# Antibody recognition of a lactococcin 972 family bacteriocin

The target is a lactococcin 972 family bacteriocin from Cellulomonadaceae, and the sequence used here may be only one domain of it. Bacteriocins are antibacterial proteins made by bacteria. The binder is an antibody Fv, a heavy and a light variable domain.

The site poses a mixed chemical problem. Much of it is strand surface, where aromatic rings and small aliphatic side chains offer flat, greasy contact. Acidic residues sit among them, and a lysine lies on a nearby loop. A binder has to cover the greasy part while placing the right charge opposite each charged group.

Everything below is computed, not measured: a structure prediction model supplies the poses, and its assessment of each variant's interface supplies the binding changes. Whether any of these designs binds in reality is unknown.

Target sequence: MVWGAAGAANATITSPGGGTWDSGASAKLVWSDYHHPSKTHRSSVVGEIYYTSDWTAPGLWSYAATYAKLSGNKAYWDVK

Starting Fv, heavy then light: VH: EVKLVESGGGLVKPGGSLKLSCAASGFTLSDYSMSWVRQTADKRLEWVASIFPKGLIDYSGSVKGRFTISRDIARNILYLQMSSLRSEDTAMYYCARGYRQRMELEHWGQGTLVTVSS VL: DVVVTQTPLSLPVSLGDQASISCRSSEVIVSENGQILLEWYLQKPGQSPKLLIYKASNRAPGVPDRFSGSGSGTDFTLKISRVEAEDLGVYYCFDSFNVEWKFGGGTKLEIK

The predicted pose of the binder on its target:
């Protein structure tokens, strides 16, 4: 799943796929951090490069981050 | 309990080098953003450098090319290698833990003083 | 260049007063997903800085509800509804969004 331009809000954490997703971007970084209590999962980003985390065990956070580009940064989560 | 303890500060001459350490306990360094922030005698705070969980690094323009942030994950220690020191580098150096990929520096050490003077 | 300006530089108050501190950034602080990466810190005398507010308006754990942050774009405000002696010290805002991460110059909250 990915996010794009949204209205001005302070919401950063959602519960997609039954987990907890902390994603965002600044002028320096784009990130996707994801936690699932019971399922193997991973996270991915598109910024200056495309980066995907390793598959991560339930109960641990997966991390993905790279240097941000000016626009079109994307963040993803995935659950097995 | 999260704890950060800086060490390695001292008096050094201009052009010299110094390596700061920050011993961390109560968390795994690679799970959080880690930063060095310095405070000069006039109480101004300046961000110096950060390393993020994936190992991405960024430096303020004032120190880029002279300072190197690094970490030893196995020992849970953050470092700042300082080279080509100048008088304007004189400051209290704090180690701080942010929130993963963001600053939000919730935990700070007590600092270590670096004085650059002839 | 990113410039972060705090006003006032010194804010004398009586205990129990409301206090208001302004932070202005030369660059807009809004991420692609709507986050406002603007933080407030307090440094009490002889102590390290402590996080008070993150994302412009969220209180850090343990911060009393008399502290509130607001603002968007380039203009941000920290308010203290009833100043207590433990609130004295220097307040800093921090732009952690833009290409240059900058603290404001600080605002000293002190007793008249």
């Amino acid at each position: 799943m990915v996010w794009g331009a949204a209205g001005a809000a302070n919401a950063t954490i959602t519960s997609p796929g039954g987990g907890t997703w902390d994603s965002g971007a600044s002028a320096k970084l784009v990130w996707s951090d994801y936690h699932h209590p019971s399922k193997t999962h991973r996270s991915s980003v598109v910024g200056e490069i495309y980066y995907t985390s390793d598959w991560t065990a339930p109960g641990l956070w997966s991390y993905a981050a790279t240097y941000a580009k000016l626009s079109g940064n994307k963040a993803y989560w995935d659950v097995k | 309990e999260v704890k950060l303890v800086e060490s390695g500060g001292g008096l050094v001459k201009p052009g010299g080098s110094l390596k700061l350490s920050c011993a961390a306990s109560g968390f795994t360094l690679s799970d959080y953003s880690m930063s060095w922030v310095r405070q000069t005698a006039d109480k101004r705070l300046e961000w110096v450098a950060s390393i993020f969980p994936k190992g991405l690094i960024d430096y303020s323009g004032s120190v880029k090319g002279r300072f190197t942030i690094s970490r030893d994950i196995a020992r849970n220690i953050l470092y700042l290698q300082m080279s080509s020191l100048r008088s304007e580098d004189t400051a209290m150096y704090y180690c701080a833990r942010g929130y993963r990929q963001r600053m939000e520096l919730e935990h700070w050490g007590q600092g270590t003083l670096v004085t650059v003077s002839s | 260049d990113v410039v972060v300006t705090q006003t006032p530089l010194s804010l004398p108050v009586s205990l129990g007063d409301q206090a208001s501190i302004s932070c202005r950034s030369s660059e807009v602080i809004v991420s692609e997903n709507g986050q406002i990466l603007l933080e407030w810190y307090l440094q009490k005398p002889g102590q390290s800085p402590k996080l008070l507010i993150y994302k412009a308006s969220n209180r850090a754990p343990g911060v009393p509800d008399r502290f509130s942050g607001s603002g968007s774009g380039t203009d941000f405000t920290l308010k203290i509804s009833r100043v207590e002696a433990e609130d004295l010290g220097v307040y800093y805002c921090f732009d952690s969004f833009n290409v240059e991460w900058k603290f404001g110059g600080g605002t000293k909250l002190e007793i008249k």

Numbering runs sequentially along each chain, not by an antibody scheme.

In the starting pose, the heavy chain covers most of the strand surface. Heavy Phe52 and Leu56 pack on target Leu29, heavy Asp58 pairs with target Lys28, and heavy Arg100, Gln101 and Arg102 lie over a patch containing target Asp22, Trp31, Asp33 and Tyr63. The light chain lines the loop from target Ser26 to Lys28. Each variant below is compared with the running best, which is at first this starting Fv.

## The light chain over the Ser26–Ala27 loop

The first variant carries one change in CDR-L3, light Phe97Gln. It is predicted to gain affinity for the target, by a plain margin, and becomes the running best. Phe97 packs its ring on target Ser26, while its backbone hydrogen bonds with the backbone of target Ala27. Gln97 gives up the ring packing and keeps the backbone bond. A polar side chain probably suits this small, polar stretch of loop better than an exposed aromatic ring does. Some contacts elsewhere are lost, including the hydrogen bond from heavy Gln101 to target Asp33, so the gain doesn't come from a larger contact list.

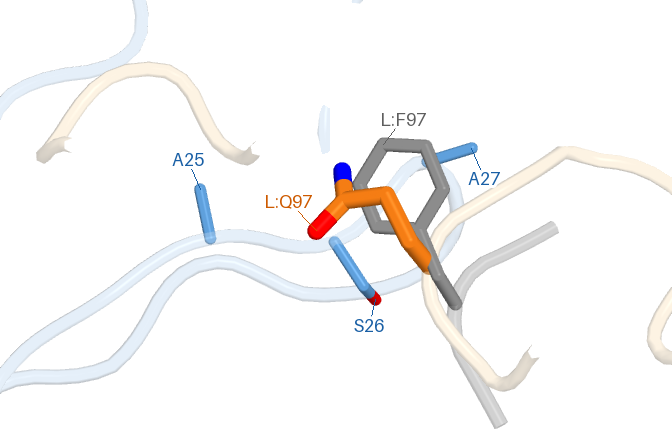
Light Phe97Gln beside target Ala25, Ser26 and Ala27, with the old side chain in gray, the new one in orange and the target's residues in blue. Dashes in these pictures mark polar contacts in a single prediction; some don't hold up in repeat predictions, and the text doesn't count them.

## Heavy Arg100 and the acidic patch

The next variant is heavy Arg100Glu, in CDR-H3. Taken on its own, Arg100Glu appears in the model to disfavor binding strongly, and the running best stands. Arg100 makes a salt bridge with target Asp33 and packs on target Tyr63. With Glu100 the model settles on no reliable placement, so no replacement contacts can be read. The likely reason is charge: an acid now faces an acid.

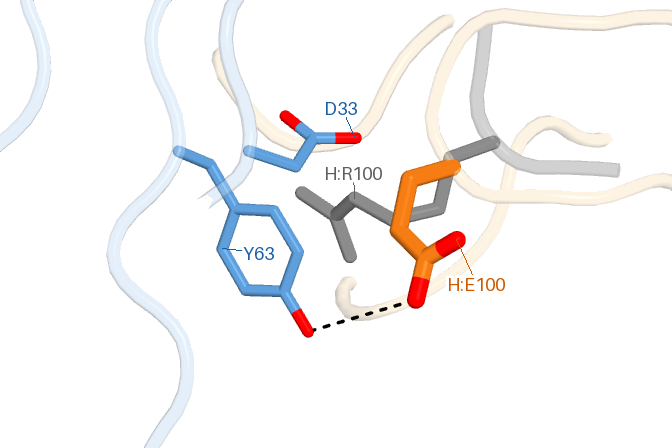
Heavy Arg100Glu, with target Asp33 and Tyr63.

Heavy Arg100Asp puts a shorter acid at the same position. The Arg100Asp variant is a drop, predicted to bind the target much worse, and it isn't carried forward. The same salt bridge to target Asp33 and the same packing on target Tyr63 are at stake, and again the pose of the new residue is too uncertain to interpret. Shortening the acid doesn't rescue it, which fits the idea that the sign of the charge is the problem.

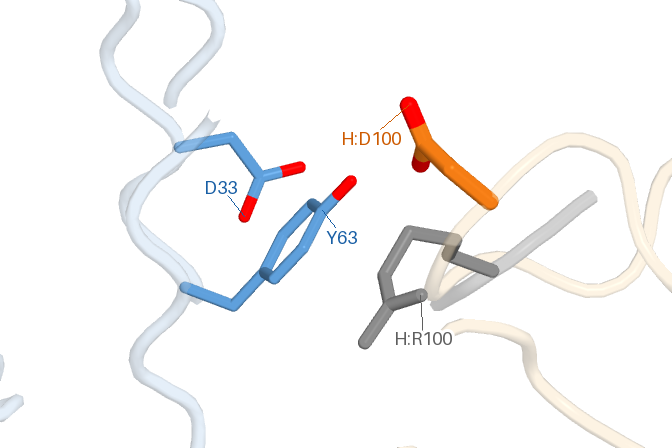
Heavy Arg100Asp, with target Asp33 and Tyr63.

## Heavy Asp58 and target Lys28

Heavy Asp58Lys changes a CDR-H2 residue that sits against the target's lysine. Introducing Asp58Lys is predicted to lower binding to the target by a large margin, so Asp58 stays. Asp58 packs on target Lys28 and forms a salt bridge with it. Lys58 has no dependable modelled position. Two positive charges brought together would be expected to repel, a plausible reading of the loss.

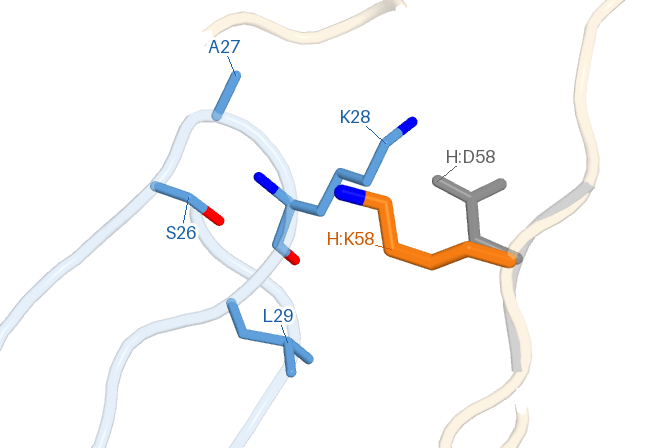
Heavy Asp58Lys laid onto the earlier design's pose, with target Ser26, Ala27, Lys28 and Leu29.

Heavy Asp58Asn is the gentler version, nearly the same size but uncharged. Asp58Asn against this target is predicted to be unfavorable: a plain loss, smaller than that of the lysine, and the running best is unchanged. Asn58 still packs on target Lys28 but no longer has a salt bridge. Elsewhere heavy Arg100 gains a hydrogen bond to target Tyr63, while heavy Lys54 loses its packing on target Tyr51. The cost may come from keeping a polar side chain here without the charge that paired it with the lysine.

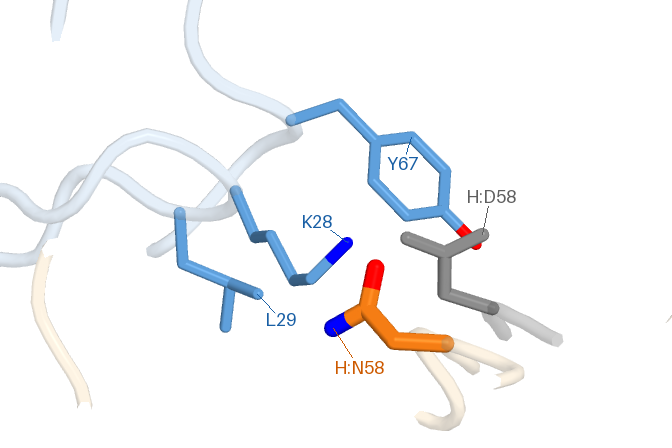
Heavy Asp58Asn, with target Lys28, Leu29 and Tyr67.

## Light 97 again, with a charge

Light Gln97Arg returns to the CDR-L3 position that now holds glutamine. The Gln97Arg variant is predicted to lose a great deal of affinity for the target, and Gln97 is kept. The backbone bond to target Ala27 survives, but the long new side chain adds no contact of its own. The pose shifts, and light Glu32 loses its hydrogen bonds to target Asn73 and the backbone of target Gly72. Heavy Gln101 regains its bond to target Asp33, which evidently isn't enough. A positive charge close to target Lys28 may be unwelcome, though the contacts don't prove it.

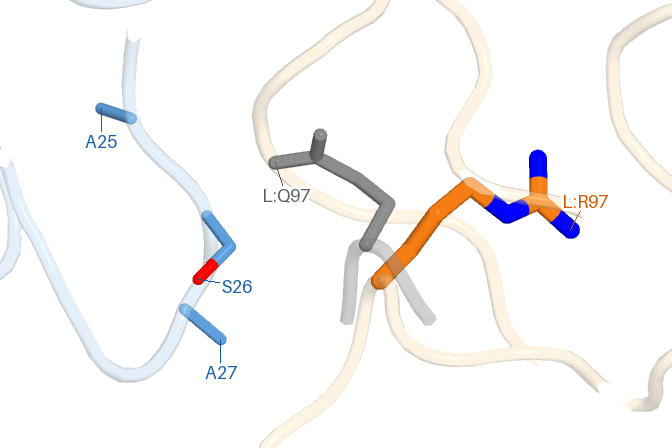
Light Gln97Arg, with target Ala25, Ser26 and Ala27.

## Heavy 54 over the Tyr63–Ala65 strand

Heavy Lys54Asn shortens a CDR-H2 side chain and removes its charge. Taken on its own, Lys54Asn appears to favor binding in the prediction. The gain is plain, and the change joins light Phe97Gln in the running best. Lys54 packs only on target Tyr51. Asn54 packs on target Tyr51, Tyr63, Ala64 and Ala65, and its side chain hydrogen bonds to the backbone of Ala65. The pose shifts with it: heavy Asp31 now packs on target Tyr63 and hydrogen bonds to it, while heavy Leu56 gives up target Leu29. A compact polar side chain probably fits this strand more closely than a long charged one.

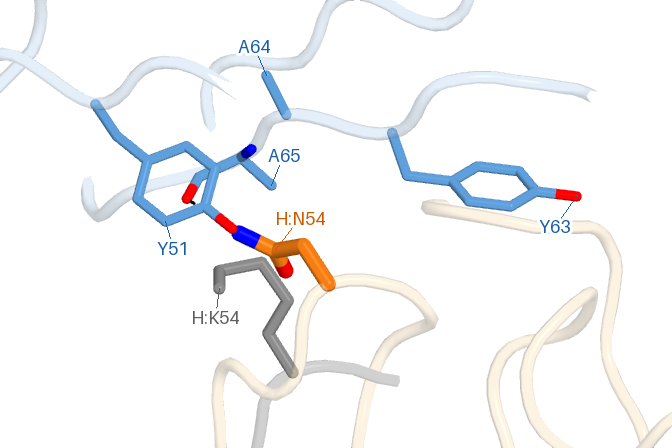
Heavy Lys54Asn, with target Tyr51, Tyr63, Ala64 and Ala65.

The following variant makes two changes at once, heavy Asn54Lys/light Gln97Tyr. The pair is a drop, predicted to bind the target much worse, and neither change is carried forward. Lys54 keeps packing on target Tyr63 only, losing Tyr51, both alanines and the bond to the backbone of Ala65. Tyr97 packs on target Ser26 and bonds through its backbone to Ala27, where Gln97 has only a marginal contact with Ala27. Heavy Asp31 also loses target Tyr63. The lost asparagine contacts probably contribute, but the pair doesn't show how much of the damage belongs to the tyrosine.

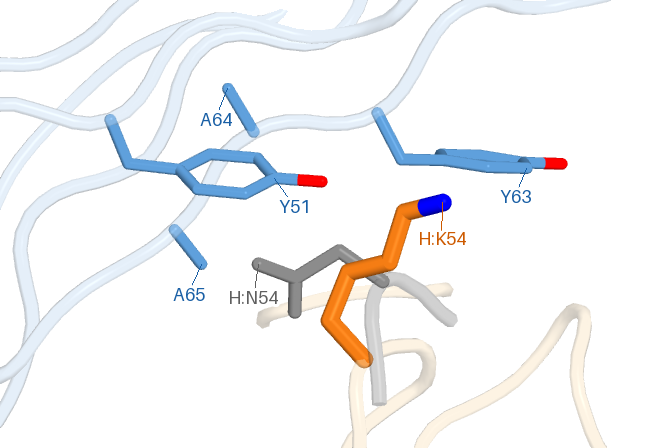
Heavy Asn54Lys, with target Tyr51, Tyr63, Ala64 and Ala65.

## The edges: light CDR-L1 and the tip of CDR-H3

Light Ile29Val trims a CDR-L1 side chain at the margin of the interface. Introducing Ile29Val is predicted to lower binding to the target, a plain loss, and isoleucine stays. Ile29 only grazes target Ala27, and Val29 has no lasting contact at all. The larger differences lie elsewhere: the pose shifts, and heavy Asp31 and Pro53 both lose target Tyr63, while heavy Leu56 regains target Leu29. The smaller side chain may support its loop less well, but the direct contacts don't explain the result.

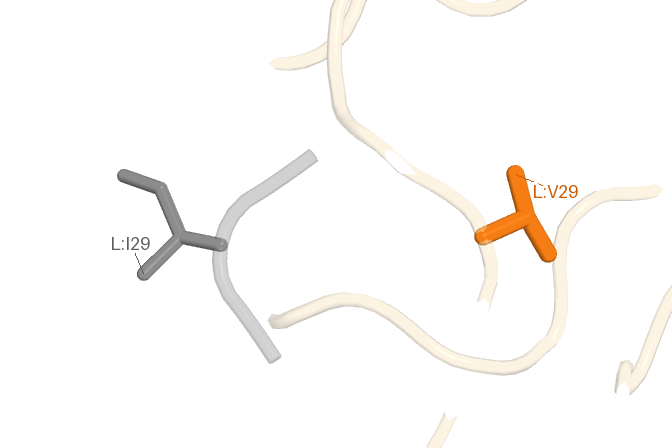
Light Ile29Val, with the old binder laid onto the new pose and no target residue close enough to be drawn.

Heavy Arg102Phe swaps a charged CDR-H3 side chain for an aromatic one. Arg102Phe against this target is predicted to have no effect, so the running best keeps its arginine. Arg102 makes a salt bridge with target Asp22 and packs on target Trp31. Phe102 loses the salt bridge and keeps the packing. Contact between two aromatic side chains may make up for the missing charge pair.

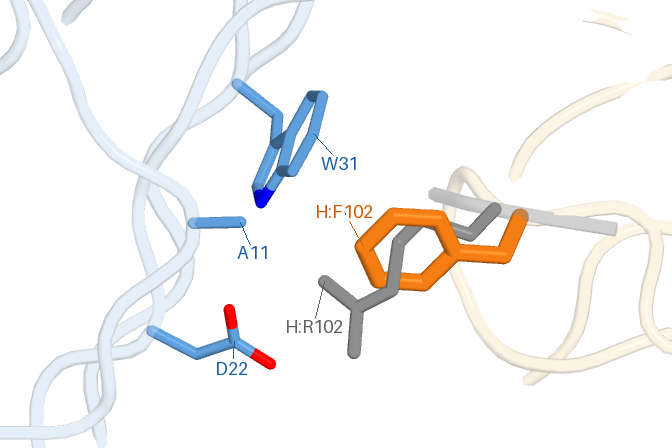
Heavy Arg102Phe, with target Ala11, Asp22 and Trp31.

## Light 97 and heavy 58 revisited

Light Gln97Pro tests a rigid residue in CDR-L3. The Gln97Pro variant is predicted to lose affinity for the target by a large margin, and glutamine is retained. Pro97 is modelled with a backbone bond to target Ala27, so the listed contacts give no reason for the loss. Proline restricts the backbone, and the loop may tolerate that poorly.

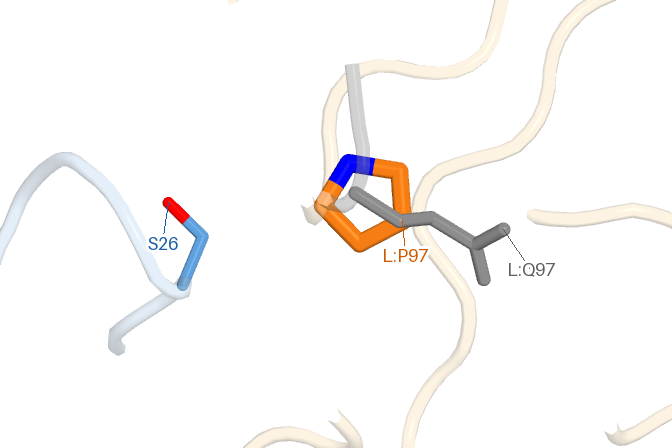
Light Gln97Pro, with target Ser26.

Heavy Asp58Glu/light Trp101Tyr changes both residues that flank target Lys28. Taken together, the two changes appear in the model to disfavor binding, by a plain margin, and neither is kept. Glu58 preserves the salt bridge with Lys28 and the packing on Lys28 and target Tyr67, but not the hydrogen bond that Asp58 makes to Tyr67. Tyr101 still packs on Lys28, as Trp101 does. The pose shifts, and heavy Asp31 and Pro53 lose target Tyr63. The extra length of glutamate may disturb the fit, but the smaller ring of tyrosine is an equally open suspect.

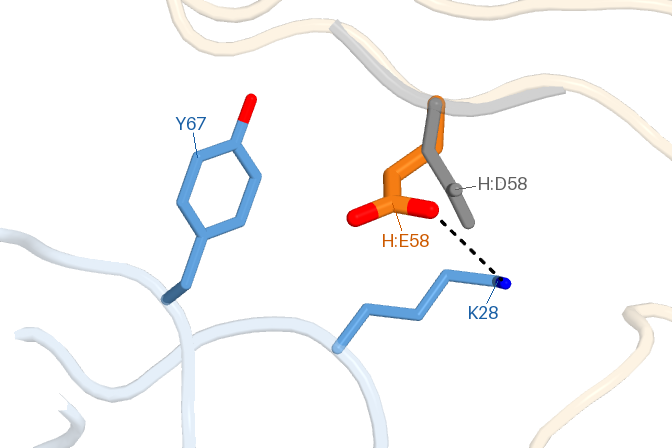
Heavy Asp58Glu, with the old binder laid onto the new pose and target Lys28 and Tyr67 drawn.

Heavy Asp58Val replaces the acid with a small greasy side chain. The Asp58Val variant brings no gain and no loss by prediction, and Asp58 stays in the running best. Val58 gives up the salt bridge with target Lys28 and the hydrogen bond to target Tyr67 while still packing on both. Heavy Asp31 stops packing on target Tyr63, and light Glu32 picks up contacts with target Ser71 and the backbone of Gly72. Unlike asparagine, valine leaves no polar group in need of a partner, which may be why losing the charge costs so little here.

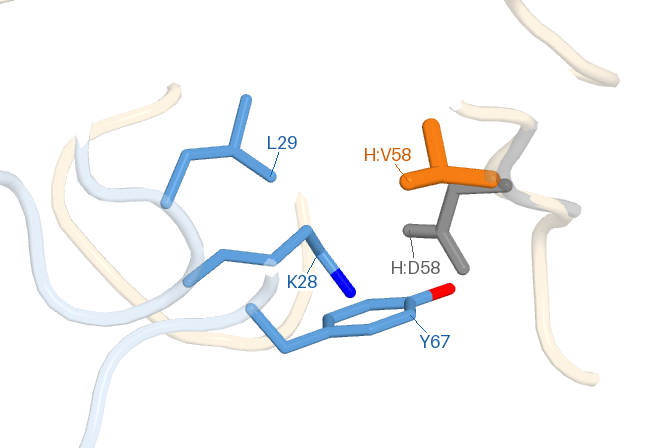
Heavy Asp58Val, with target Lys28, Leu29 and Tyr67.

## CDR-H3 over Trp31 and Asp33

Heavy Tyr99Pro/Gln101Thr makes two changes in the same loop. Introducing the pair is predicted to raise binding to the target, a plain gain, and both changes enter the running best. Tyr99 only skims target Ile13 and Asp22, and Pro99 has no firm target contact. Gln101 packs on target Trp31 and Asp33 and hydrogen bonds to Asp33. Thr101 packs on Trp31 and bonds to Asp33 through both its backbone and its side chain. Heavy Arg102 adds packing on target Asp22, although heavy Arg100 loses its salt bridge with Asp33. The compact threonine may sit closer to the strand, but the proline could matter just as much by shaping the loop, and the pair doesn't separate them.

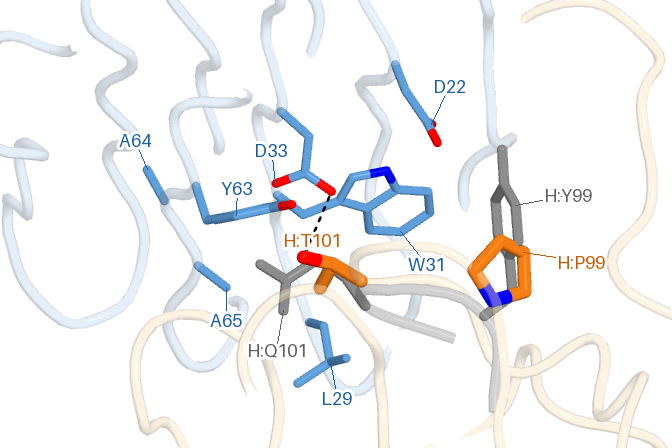
Heavy Tyr99Pro/Gln101Thr, with target Asp22, Leu29, Trp31, Asp33, Tyr63, Ala64 and Ala65.

## Light CDR-L1 and the target's first residues

Light Glu32Ser removes an acid from CDR-L1. Glu32Ser against this target is predicted to be strongly unfavorable, and Glu32 remains. The contacts don't explain this. Glu32 has no settled contact in the current pose, Ser32 just reaches target Ala25, and neighboring light Asn33 even gains packing on target Trp3 and a hydrogen bond to the backbone of target Ser23. The loss of a negative charge may matter at longer range, but that is only a guess.

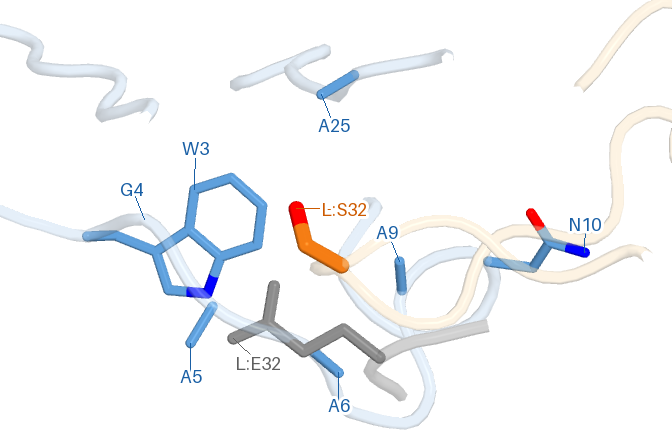
Light Glu32Ser, with target Trp3, Gly4, Ala5, Ala6, Ala9, Asn10 and Ala25.

## The greasy core of CDR-H2

Heavy Phe52Arg places a charge where the heavy chain meets target Leu29. The Phe52Arg variant is predicted to lose much of its affinity for the target, and Phe52 is kept. Arg52 still packs on Leu29, but heavy Asp31 loses its contacts with target Tyr63, and heavy Asn54 stops packing on that tyrosine. A charged group against leucine is a poor chemical match, which probably accounts for part of the loss.

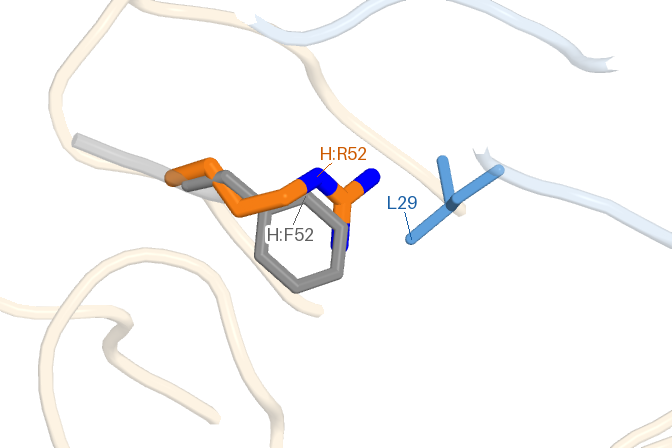
Heavy Phe52Arg, with target Leu29.

Heavy Pro53Ile alters the neighboring residue, which packs on target Tyr63. Taken on its own, Pro53Ile appears in the model to disfavor binding strongly, and proline stays. Ile53 holds on to Tyr63 and adds target Ala65, so its own contacts look no poorer. Around it, the pose shifts: heavy Asp31 and Asn54 lose Tyr63, although Asn54 gains a hydrogen bond to target Tyr51. The bulkier, more flexible side chain may push its neighbors out of place.

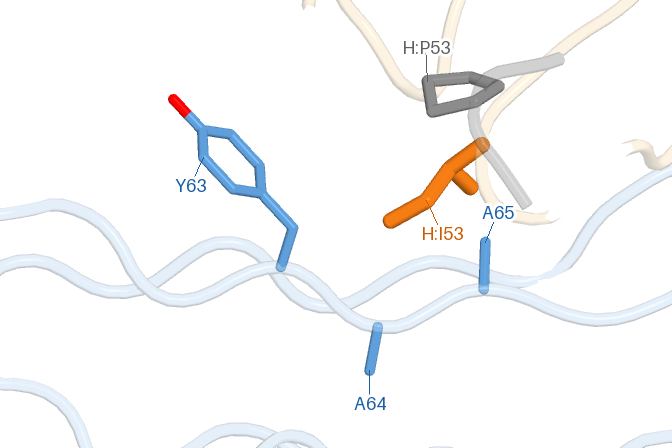
Heavy Pro53Ile, with the old binder laid onto the new pose and target Tyr63, Ala64 and Ala65 drawn.

## Light 30, at the rim

Light Val30Phe enlarges a CDR-L1 side chain that has no steady contact with the target. The Val30Phe variant shows no gain and no loss in the prediction, and valine stays. Phe30 only brushes target Leu70. A ring that finds so little surface to cover would be expected to change little.

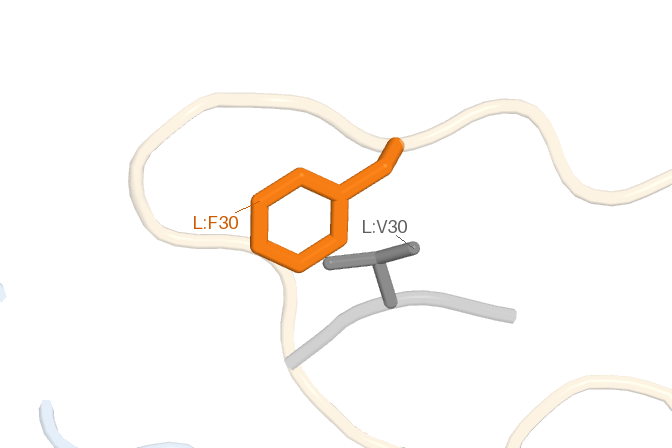
Light Val30Phe, with the old binder laid onto the new pose and no target residue close enough to be drawn.

## The overall best

The best design overall is the variant that carries light Phe97Gln, heavy Lys54Asn and heavy Tyr99Pro/Gln101Thr. It is predicted to bind far better than the starting Fv, and its modelled interface is confident. In its final pose heavy Arg100 and Arg102 both pair with target Asp22, while heavy Asp58 still pairs with target Lys28.

Final Fv, heavy then light: VH: EVKLVESGGGLVKPGGSLKLSCAASGFTLSDYSMSWVRQTADKRLEWVASIFPNGLIDYSGSVKGRFTISRDIARNILYLQMSSLRSEDTAMYYCARGPRTRMELEHWGQGTLVTVSS VL: DVVVTQTPLSLPVSLGDQASISCRSSEVIVSENGQILLEWYLQKPGQSPKLLIYKASNRAPGVPDRFSGSGSGTDFTLKISRVEAEDLGVYYCFDSQNVEWKFGGGTKLEIK

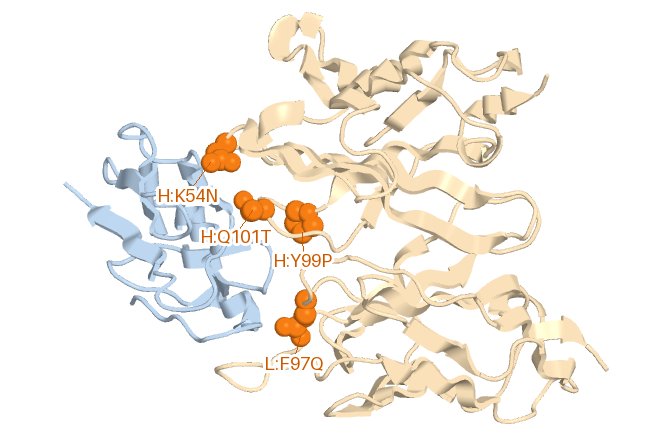
The whole final complex, with the target in pale blue, the binder in pale orange and the side chains that differ from the start as orange spheres.

## What this target wants from a binder

The predictions favor a heavy chain that carries most of the interface. At heavy 52 they favor an aromatic, greasy side chain over target Leu29, and they speak against arginine. At heavy 53 proline is preferred to isoleucine, and at heavy 54 a compact asparagine that reaches target Tyr63 to Ala65 is preferred to lysine.

Charge needs to match the target's own. Heavy 100 calls for a positive side chain near target Asp22 and Asp33, and both acids tried there are predicted to be very costly. Heavy 58 suits aspartate against target Lys28. Valine is tolerated, asparagine is worse and lysine much worse, while glutamate remains in doubt because it was tried only alongside a light-chain change. Heavy 102 accepts arginine or phenylalanine. Proline at 99 with threonine at 101 is favored as a pair, with the credit unassigned.

On the light chain, position 97 favors an uncharged polar glutamine over phenylalanine, and arginine and proline are best avoided. Tyrosine there is unproven, having been tried only with lysine at heavy 54. Light 29 prefers isoleucine to valine, light 32 prefers glutamate to serine for reasons the contacts don't reveal, and light 30 is permissive.

A broader caution follows. Several variants predicted to be worse keep the changed residue's own contacts but loosen the heavy chain's hold on target Tyr63. It is worth checking that hold after any change, even one made far from it, though it is a warning sign and not a rule.